# Tuning a minibinder against a DUF3800 domain-containing protein

The target, a DUF3800 domain-containing protein from Bacteroidota (possibly one domain of it): MLDFYLLDDDENAPGYPEETGINIIGSIDFETFERLKAKRIIPERFDYHSDFRWDKVLIQQIRNNIQEHMLNDSDVGPLLQLLDIAKAHGSGLMAFAD

The starting binder, a helical minibinder of 87 residues: DAEQVRILRRLIGYIERRYRRLRPYFSPGSRAEIESTVEHHKKVAAAVAAGALAGKSRAYRLWRFRKSLRALLRVKAAVDALERAHQ

In silico complex, binder last:
Amino acid sequence: MLDFYLLDDDENAPGYPEETGINIIGSIDFETFERLKAKRIIPERFDYHSDFRWDKVLIQQIRNNIQEHMLNDSDVGPLLQLLDIAKAHGSGLMAFAD
Amino acid sequence: DAEQVRILRRLIGYIERRYRRLRPYFSPGSRAEIESTVEHHKKVAAAVAAGALAGKSRAYRLWRFRKSLRALLRVKAAVDALERAHQ
């Protein structure tokens, strides 16, 4: 699972989640992540096996990509929930790979 | 770190031996997940053996090991389940 955490754009990424005591807000499995990349919702440059962050600008771009996608796609739900949490907190996201 | 590397490599070997026989019975998506996971954690084990965690805290090293172990155990469970179904 690729685990996601809130990370404000002006904060340095921790080396691992417990370093700062931040809590997981959700996860995306491999096949869902790869299908979202194939649908051009998640940019191809992001690797499921790497740690990365999405700032608020990129989060909005991904949200726009979802809006341009056809409805009734079961792959979008988990991602949209993460993006909605980030927007509600005015925050970016950090991902830690397995 | 030497013990962690031995554990990861033993688990990878277990998975690879069985996966080689069972590959035709997995879906394309499951094959991609298993192969990419195994390949990634072979690189992780090699990097740790080469000293990639030098200077990292004990807590960080344990966290990295647990993440690798979790990923490989999930793949092992999928391989074991399919092996049982195909006897």

The target site combines an aromatic patch (Tyr16, Pro17, Phe96), acidic side chains (Asp3, Asp51, Asp98), and a region containing Phe30, Glu31 and His49. Binder helix 3 faces the aromatic patch and the aspartates, while helix 2 lies against Phe30 and His49. Every structure and binding outcome here is a computational prediction, not a measurement.

Each trial is compared with the parent, meaning the best design up to that point. Replacements are always in the binder.

## Trial 1: Ala32Trp and Lys67Ser

Together, Ala32Trp and Lys67Ser are predicted to be strongly deleterious. In the parent, Ala32 on helix 2 rests against target Phe30, and Lys67 on helix 3 forms salt bridges with target Asp3 and Asp98. The variant has no reliable docked structure. Tryptophan may be too bulky, and serine lacks lysine's reach and charge, but the two effects cannot be separated.

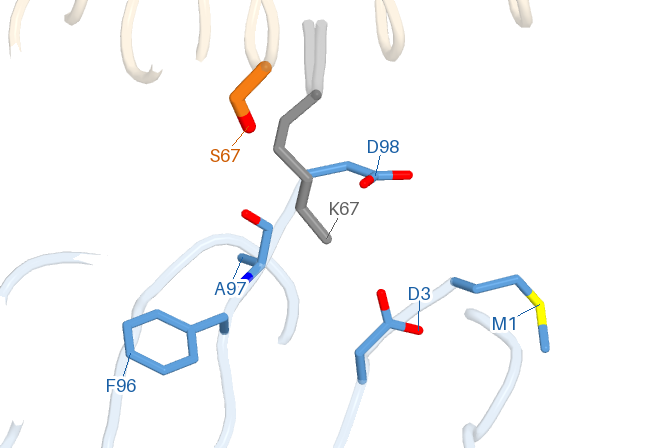
Lys67Ser near target Asp3, Phe96 and Asp98, with the old side chain gray, the new one orange and target residues blue. Only one of the repeated predictions is pictured each time, with dashes for its possible hydrogen bonds; some don't hold up in repeat predictions, and the text doesn't count them.

## Trial 2: Ser36Ala

With Ser36Ala, the modelled interaction gets much weaker. Ser36 on helix 2 touches target Phe30 and hydrogen-bonds to target His49. Alanine removes only the hydroxyl, yet the binder can no longer be placed with confidence, which suggests that this hydrogen bond helps position the helix.

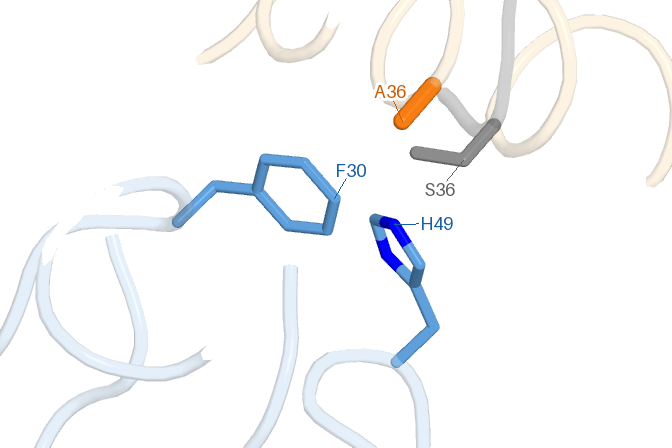
Ser36Ala beside target Phe30 and His49.

## Trial 3: Tyr60Met and Lys67Val

The Tyr60Met and Lys67Val variant is predicted to bind far worse. Tyr60 on helix 3 lies against target Gly15 and Tyr16, and methionine swaps its flat ring for a flexible chain. Valine cannot reproduce the salt bridges of Lys67. No dependable binding mode emerges, and either replacement could be responsible.

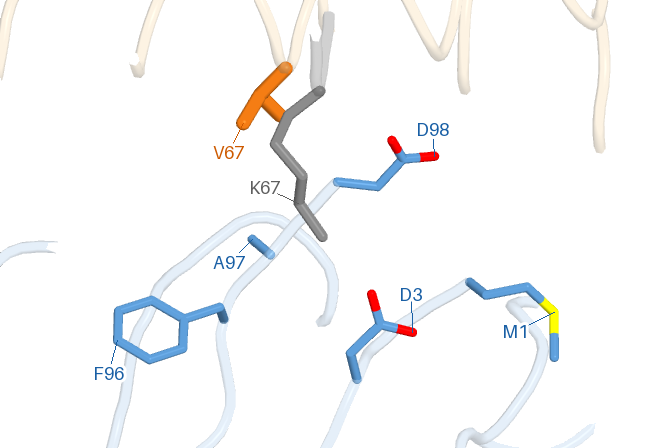
Lys67Val near target Asp3, Phe96 and Asp98.

## Trial 4: Trp63Asp

Trp63Asp is predicted to destabilize the complex severely. Trp63 on helix 3 nestles against target Tyr16, Pro17 and Phe96, whereas the variant's placement is uncertain. Aspartate probably covers too little of this nonpolar patch, and it brings negative charge to an already acidic target.

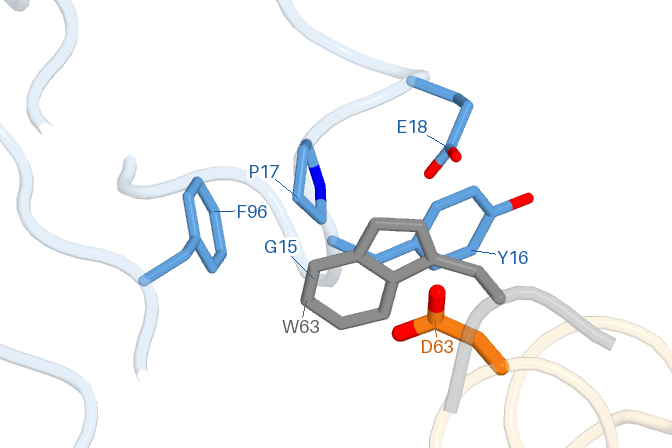
Trp63Asp at target Tyr16, Pro17 and Phe96.

## Trial 5: Arg74Gln

The prediction for Arg74Gln is worse binding. Arg74 on helix 3 only grazes target Met1 and Asp98, so direct contacts hardly explain why the docking becomes unreliable. Its positive charge may help at a distance, which neutral glutamine cannot do.

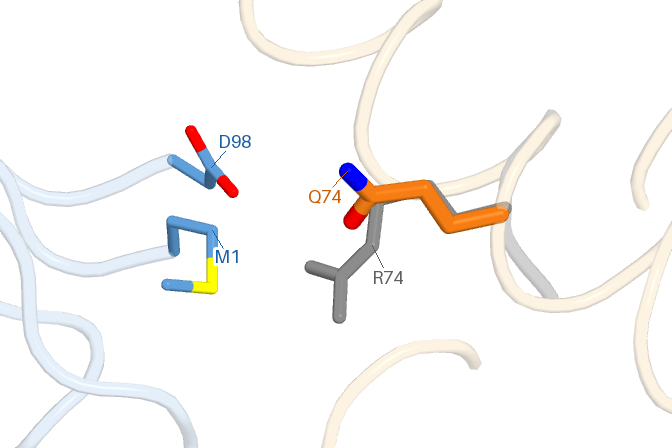
Arg74Gln near target Met1 and Asp98.

## Trial 6: Trp63Phe

Trp63Phe is predicted to stabilize the complex greatly. Phenylalanine keeps the contacts with target Tyr16, Pro17 and Phe96. Two hydrogen bonds to the target backbone also appear, from binder Lys67 to Phe96 and from binder Arg70 to Met1. The smaller ring plausibly lets helix 3 seat better while preserving the nonpolar surface that aspartate lacks. This variant becomes the parent.

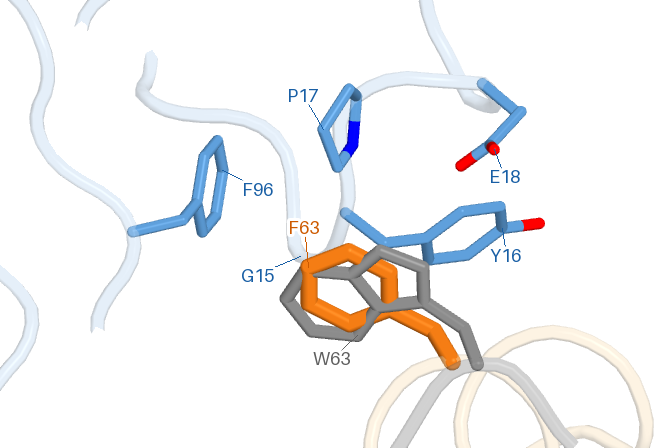
Trp63Phe at target Tyr16, Pro17 and Phe96.

## Trial 7: Arg64Ala and Ala71Leu

Combining Arg64Ala with Ala71Leu makes the modelled interaction far weaker. On helix 3 of the parent, Arg64 pairs with target Asp51 and Ala71 sits against target Asp98. Alanine cannot form that salt bridge, and leucine may crowd the aspartate. The variant has no trustworthy pose, and each replacement's share is unknown.

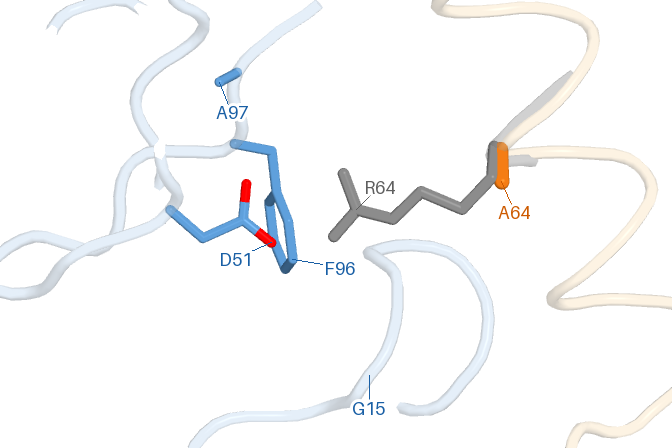
Arg64Ala near target Gly15 and Asp51, with the variant overlaid on the parent's pose.

## Trial 8: Thr37Ser and Phe63Val

Thr37Ser plus Phe63Val is predicted to be highly deleterious. Thr37 on helix 2 only brushes target His49, while Phe63 covers the aromatic patch. No convincing complex is obtained. Valine is hydrophobic but may be too short to span the patch, although a contribution from Thr37Ser cannot be excluded.

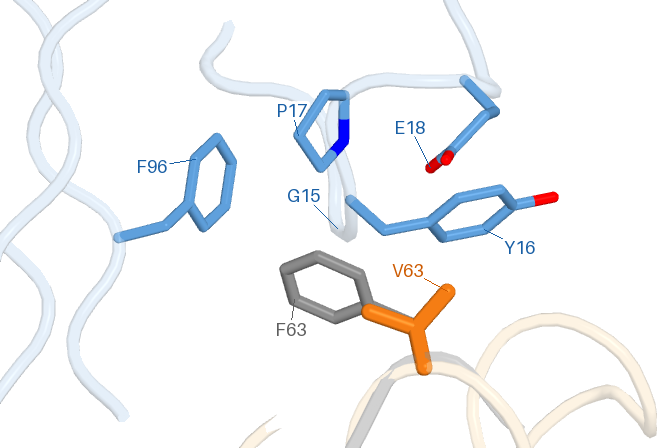
Phe63Val at target Tyr16, Pro17 and Phe96, superimposed on the parent's pose.

## Trial 9: His40Tyr and Tyr60Phe

With His40Tyr and Tyr60Phe, the binder is predicted to bind much worse. On helix 2, Tyr40 keeps histidine's contact with target His49 and adds a hydrogen bond to that residue's backbone. Phe60 still meets target Gly15 and Tyr16, though without a hydroxyl. These contacts do not explain the decline, and they show that an extra hydrogen bond need not improve a design.

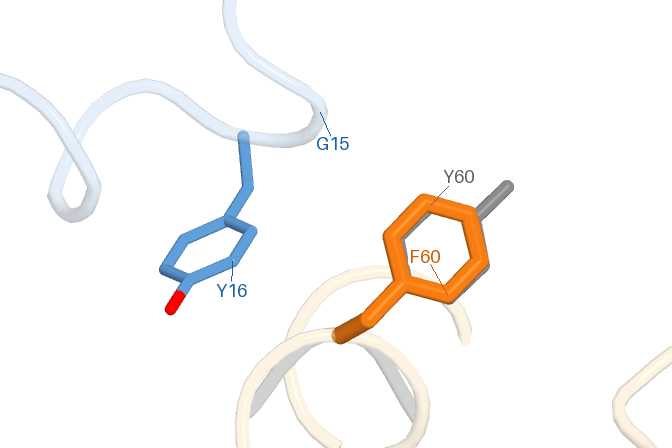
Tyr60Phe beside target Gly15 and Tyr16.

## Trial 10: Arg64His

Arg64His is predicted to destabilize the complex sharply, leaving its arrangement uncertain. Histidine is shorter than arginine and mostly neutral, so it probably cannot maintain the salt bridge to target Asp51. This single replacement points to the importance of Arg64 more clearly than trial 7 does.

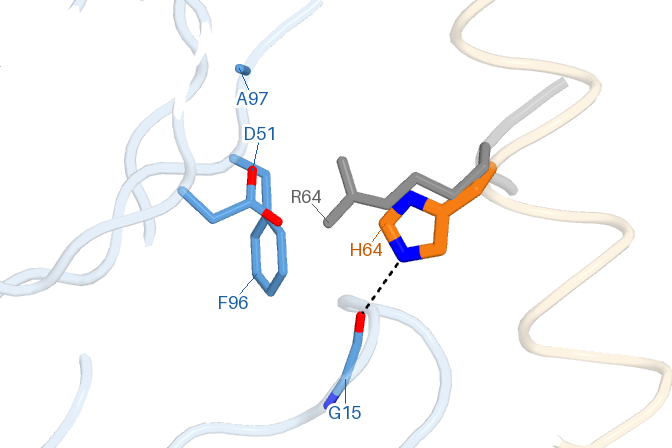
Arg64His near target Gly15 and Asp51.

## Trial 11: Ala78Lys

Ala78Lys is predicted to be beneficial. Ala78 on helix 3 has no persistent contact with the target, but lysine reaches target Glu31 and forms a salt bridge. The gain probably comes from recruiting this acidic side chain at the edge of the interface. Lys78 is carried forward.

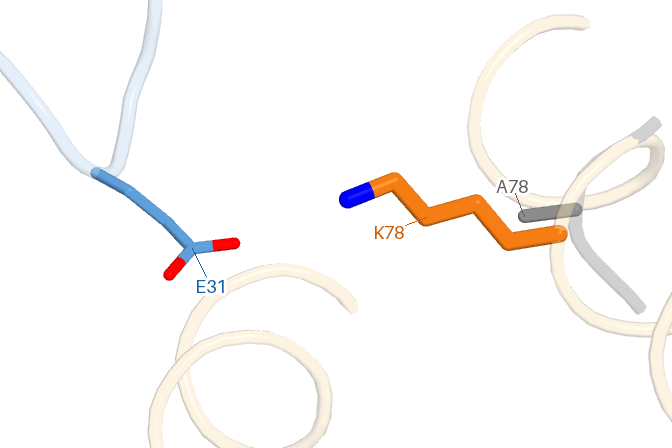
Ala78Lys beside target Glu31.

## Trial 12: Glu33Asp and Tyr60His

The modelled interaction gets stronger with Glu33Asp and Tyr60His. On helix 2, Asp33 touches target Phe30 just as glutamate does, and remains near the like charge of target Glu31. His60 preserves the contacts with target Gly15 and Tyr16, while binder Arg64 gains a hydrogen bond to the Gly15 backbone. A compact, polar ring may suit this loop, but neither replacement is tested alone. Both enter the parent.

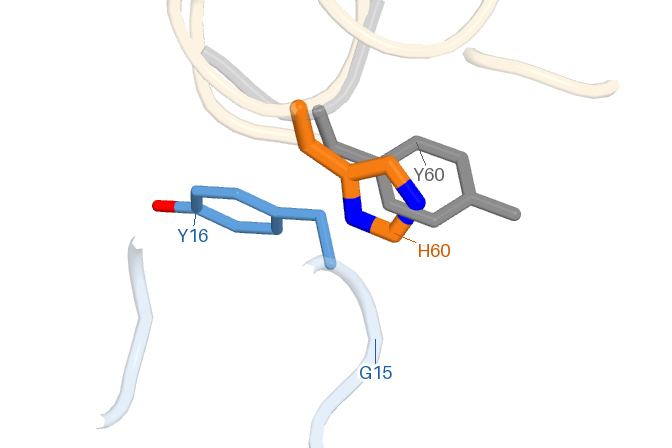
Tyr60His beside target Gly15 and Tyr16.

## Trial 13: Arg18His

Arg18His is predicted to be neutral. Position 18 is on helix 1, and neither side chain makes a lasting contact with the target, which fits the outcome. The parent keeps Arg18.

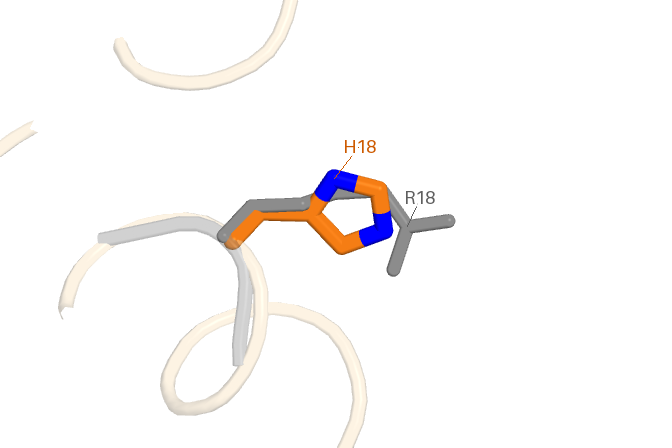
Arg18His, with no target residue close enough to draw.

## Trial 14: His86Asn

His86Asn leaves predicted binding essentially unchanged. The position lies at the far end of helix 3, where neither histidine nor asparagine engages the target consistently. The replacement is not kept.

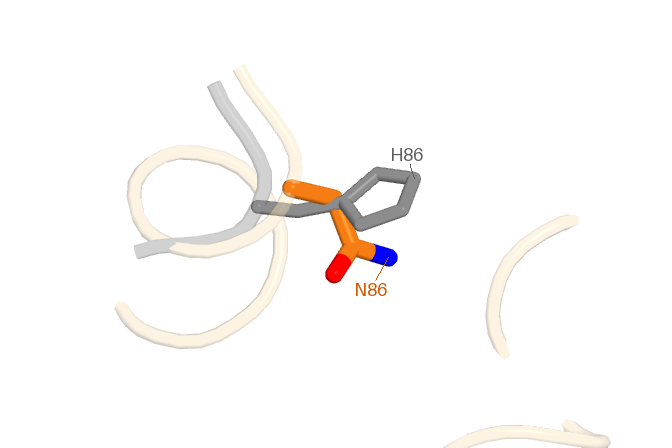
His86Asn, with no target residue near enough to show.

## Trial 15: Arg18His and Val75Ile

Arg18His paired with Val75Ile is predicted to bind better. Neither position has a stable target contact before or after, so the contacts offer no explanation. Arg18His alone is neutral on the same parent, which points to Val75Ile on helix 3, by itself or in combination. The extra methylene might improve the binder's internal packing. Both replacements are carried forward.

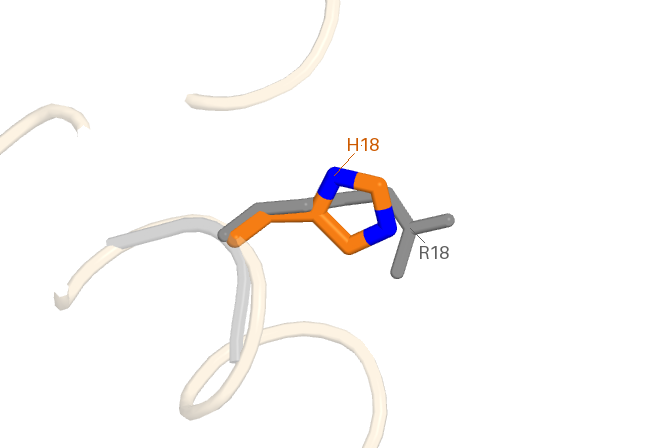
Arg18His, with no target residue within drawing range.

## Trial 16: Ser30Tyr and Ser36His

Ser30Tyr and Ser36His together are predicted to destabilize the complex badly. On helix 2, Ser30 only skims target Glu31, whereas Tyr30 presses against it and makes a backbone hydrogen bond. His36 touches target Phe30 but loses serine's hydrogen bond to target His49.

Elsewhere, binder His40 gains a hydrogen bond to the backbone of target Asp98, and binder Lys67 touches target Ala97. However, binder Ala32 leaves Phe30 and the Lys78 salt bridge disappears, suggesting that the larger side chains shift the binder. Losing the His49 bond echoes trial 2, though either replacement may contribute.

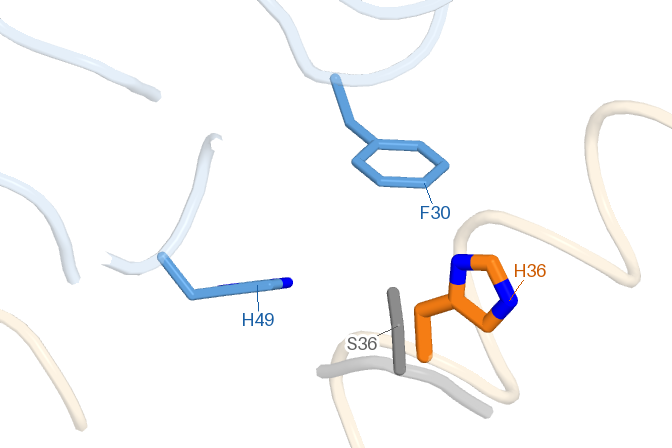
Ser36His beside target Phe30 and His49.

## Trial 17: His40Tyr and Lys78Ala

The modelled interaction gets weaker with His40Tyr and Lys78Ala. Tyr40 extends its contacts beyond target His49 to Ala97 and Asp98, while Ala78 gives up the salt bridge to target Glu31. Given trial 11, that loss is a likely cause. Tyr40 may also play a part, since both variants containing it fare worse.

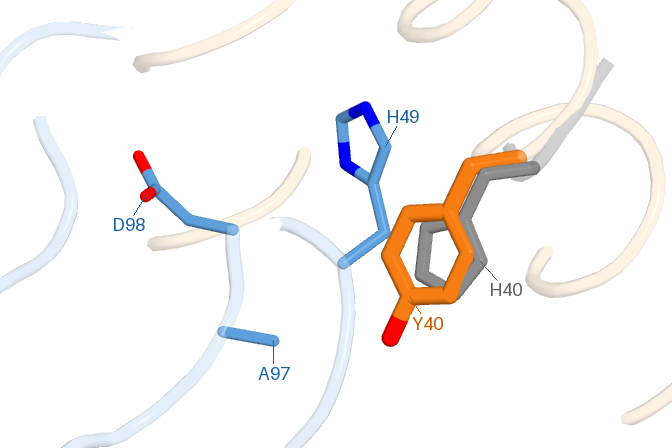
His40Tyr near target His49, Ala97 and Asp98.

## Trial 18: Thr37Val

Thr37Val is predicted to be deleterious. Valine has threonine's shape without its hydroxyl, and both make only marginal contact with target His49. Binder His40 gains a hydrogen bond to the backbone of target Asp98 and binder His41 touches that residue, but binder Ala32 loses target Phe30. As in trial 16, helix 2 seems to shift toward Asp98 at the expense of its contact with Phe30.

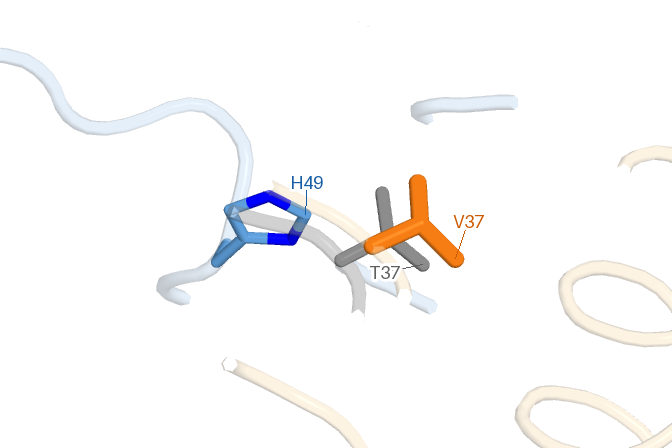
Thr37Val beside target His49.

## The final design

The best design comes from trial 15: DAEQVRILRRLIGYIERHYRRLRPYFSPGSRADIESTVEHHKKVAAAVAAGALAGKSRAHRLFRFRKSLRALLRIKAKVDALERAHQ

It carries Arg18His, Glu33Asp, Tyr60His, Trp63Phe, Val75Ile and Ala78Lys. It is predicted to bind far better than the starting binder, and its interface is modelled with confidence.

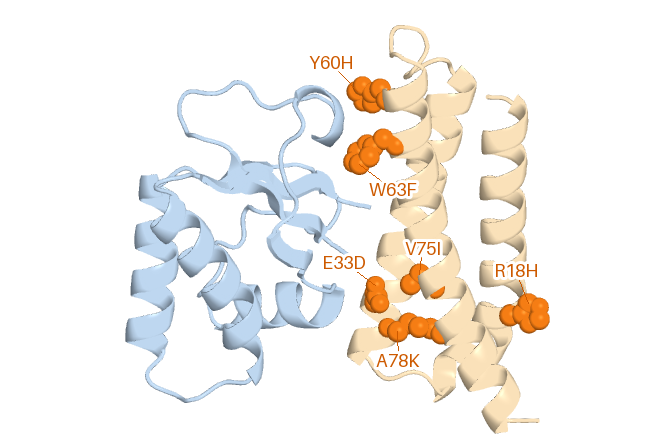
The final complex, with the target pale blue, the binder pale orange and side chains that differ from the start as orange spheres.

## What this target wants from a binder

At the patch formed by target Tyr16, Pro17 and Phe96, the predictions favor a medium-sized aromatic residue at binder position 63. Phenylalanine does much better than tryptophan, and aspartate does much worse. Beside it, binder Ala59 and His60 cover target Tyr16, with His60 supported only in combination with Asp33.

Around that core, the predictions favor long, positive side chains on helix 3. Binder Arg64 pairs with target Asp51, Lys67 and Arg70 with Asp3 and Asp98, and Lys78 with Glu31. The first three also hydrogen-bond to the target backbone. Arg74 appears useful despite its slight contact, and Ile75 may help indirectly.

On helix 2, the predictions favor small side chains: Ala32 and Asp33 against target Phe30, Ser36 bonded to target His49, and Thr37 nearby, with the larger His40 also resting on His49. They argue against removing the hydroxyls at 36 and 37 or the positive charges facing the target's acids. Added bulk at binder positions 30, 32, 36, 40 and 71 is also suspect, although it appears only in paired replacements.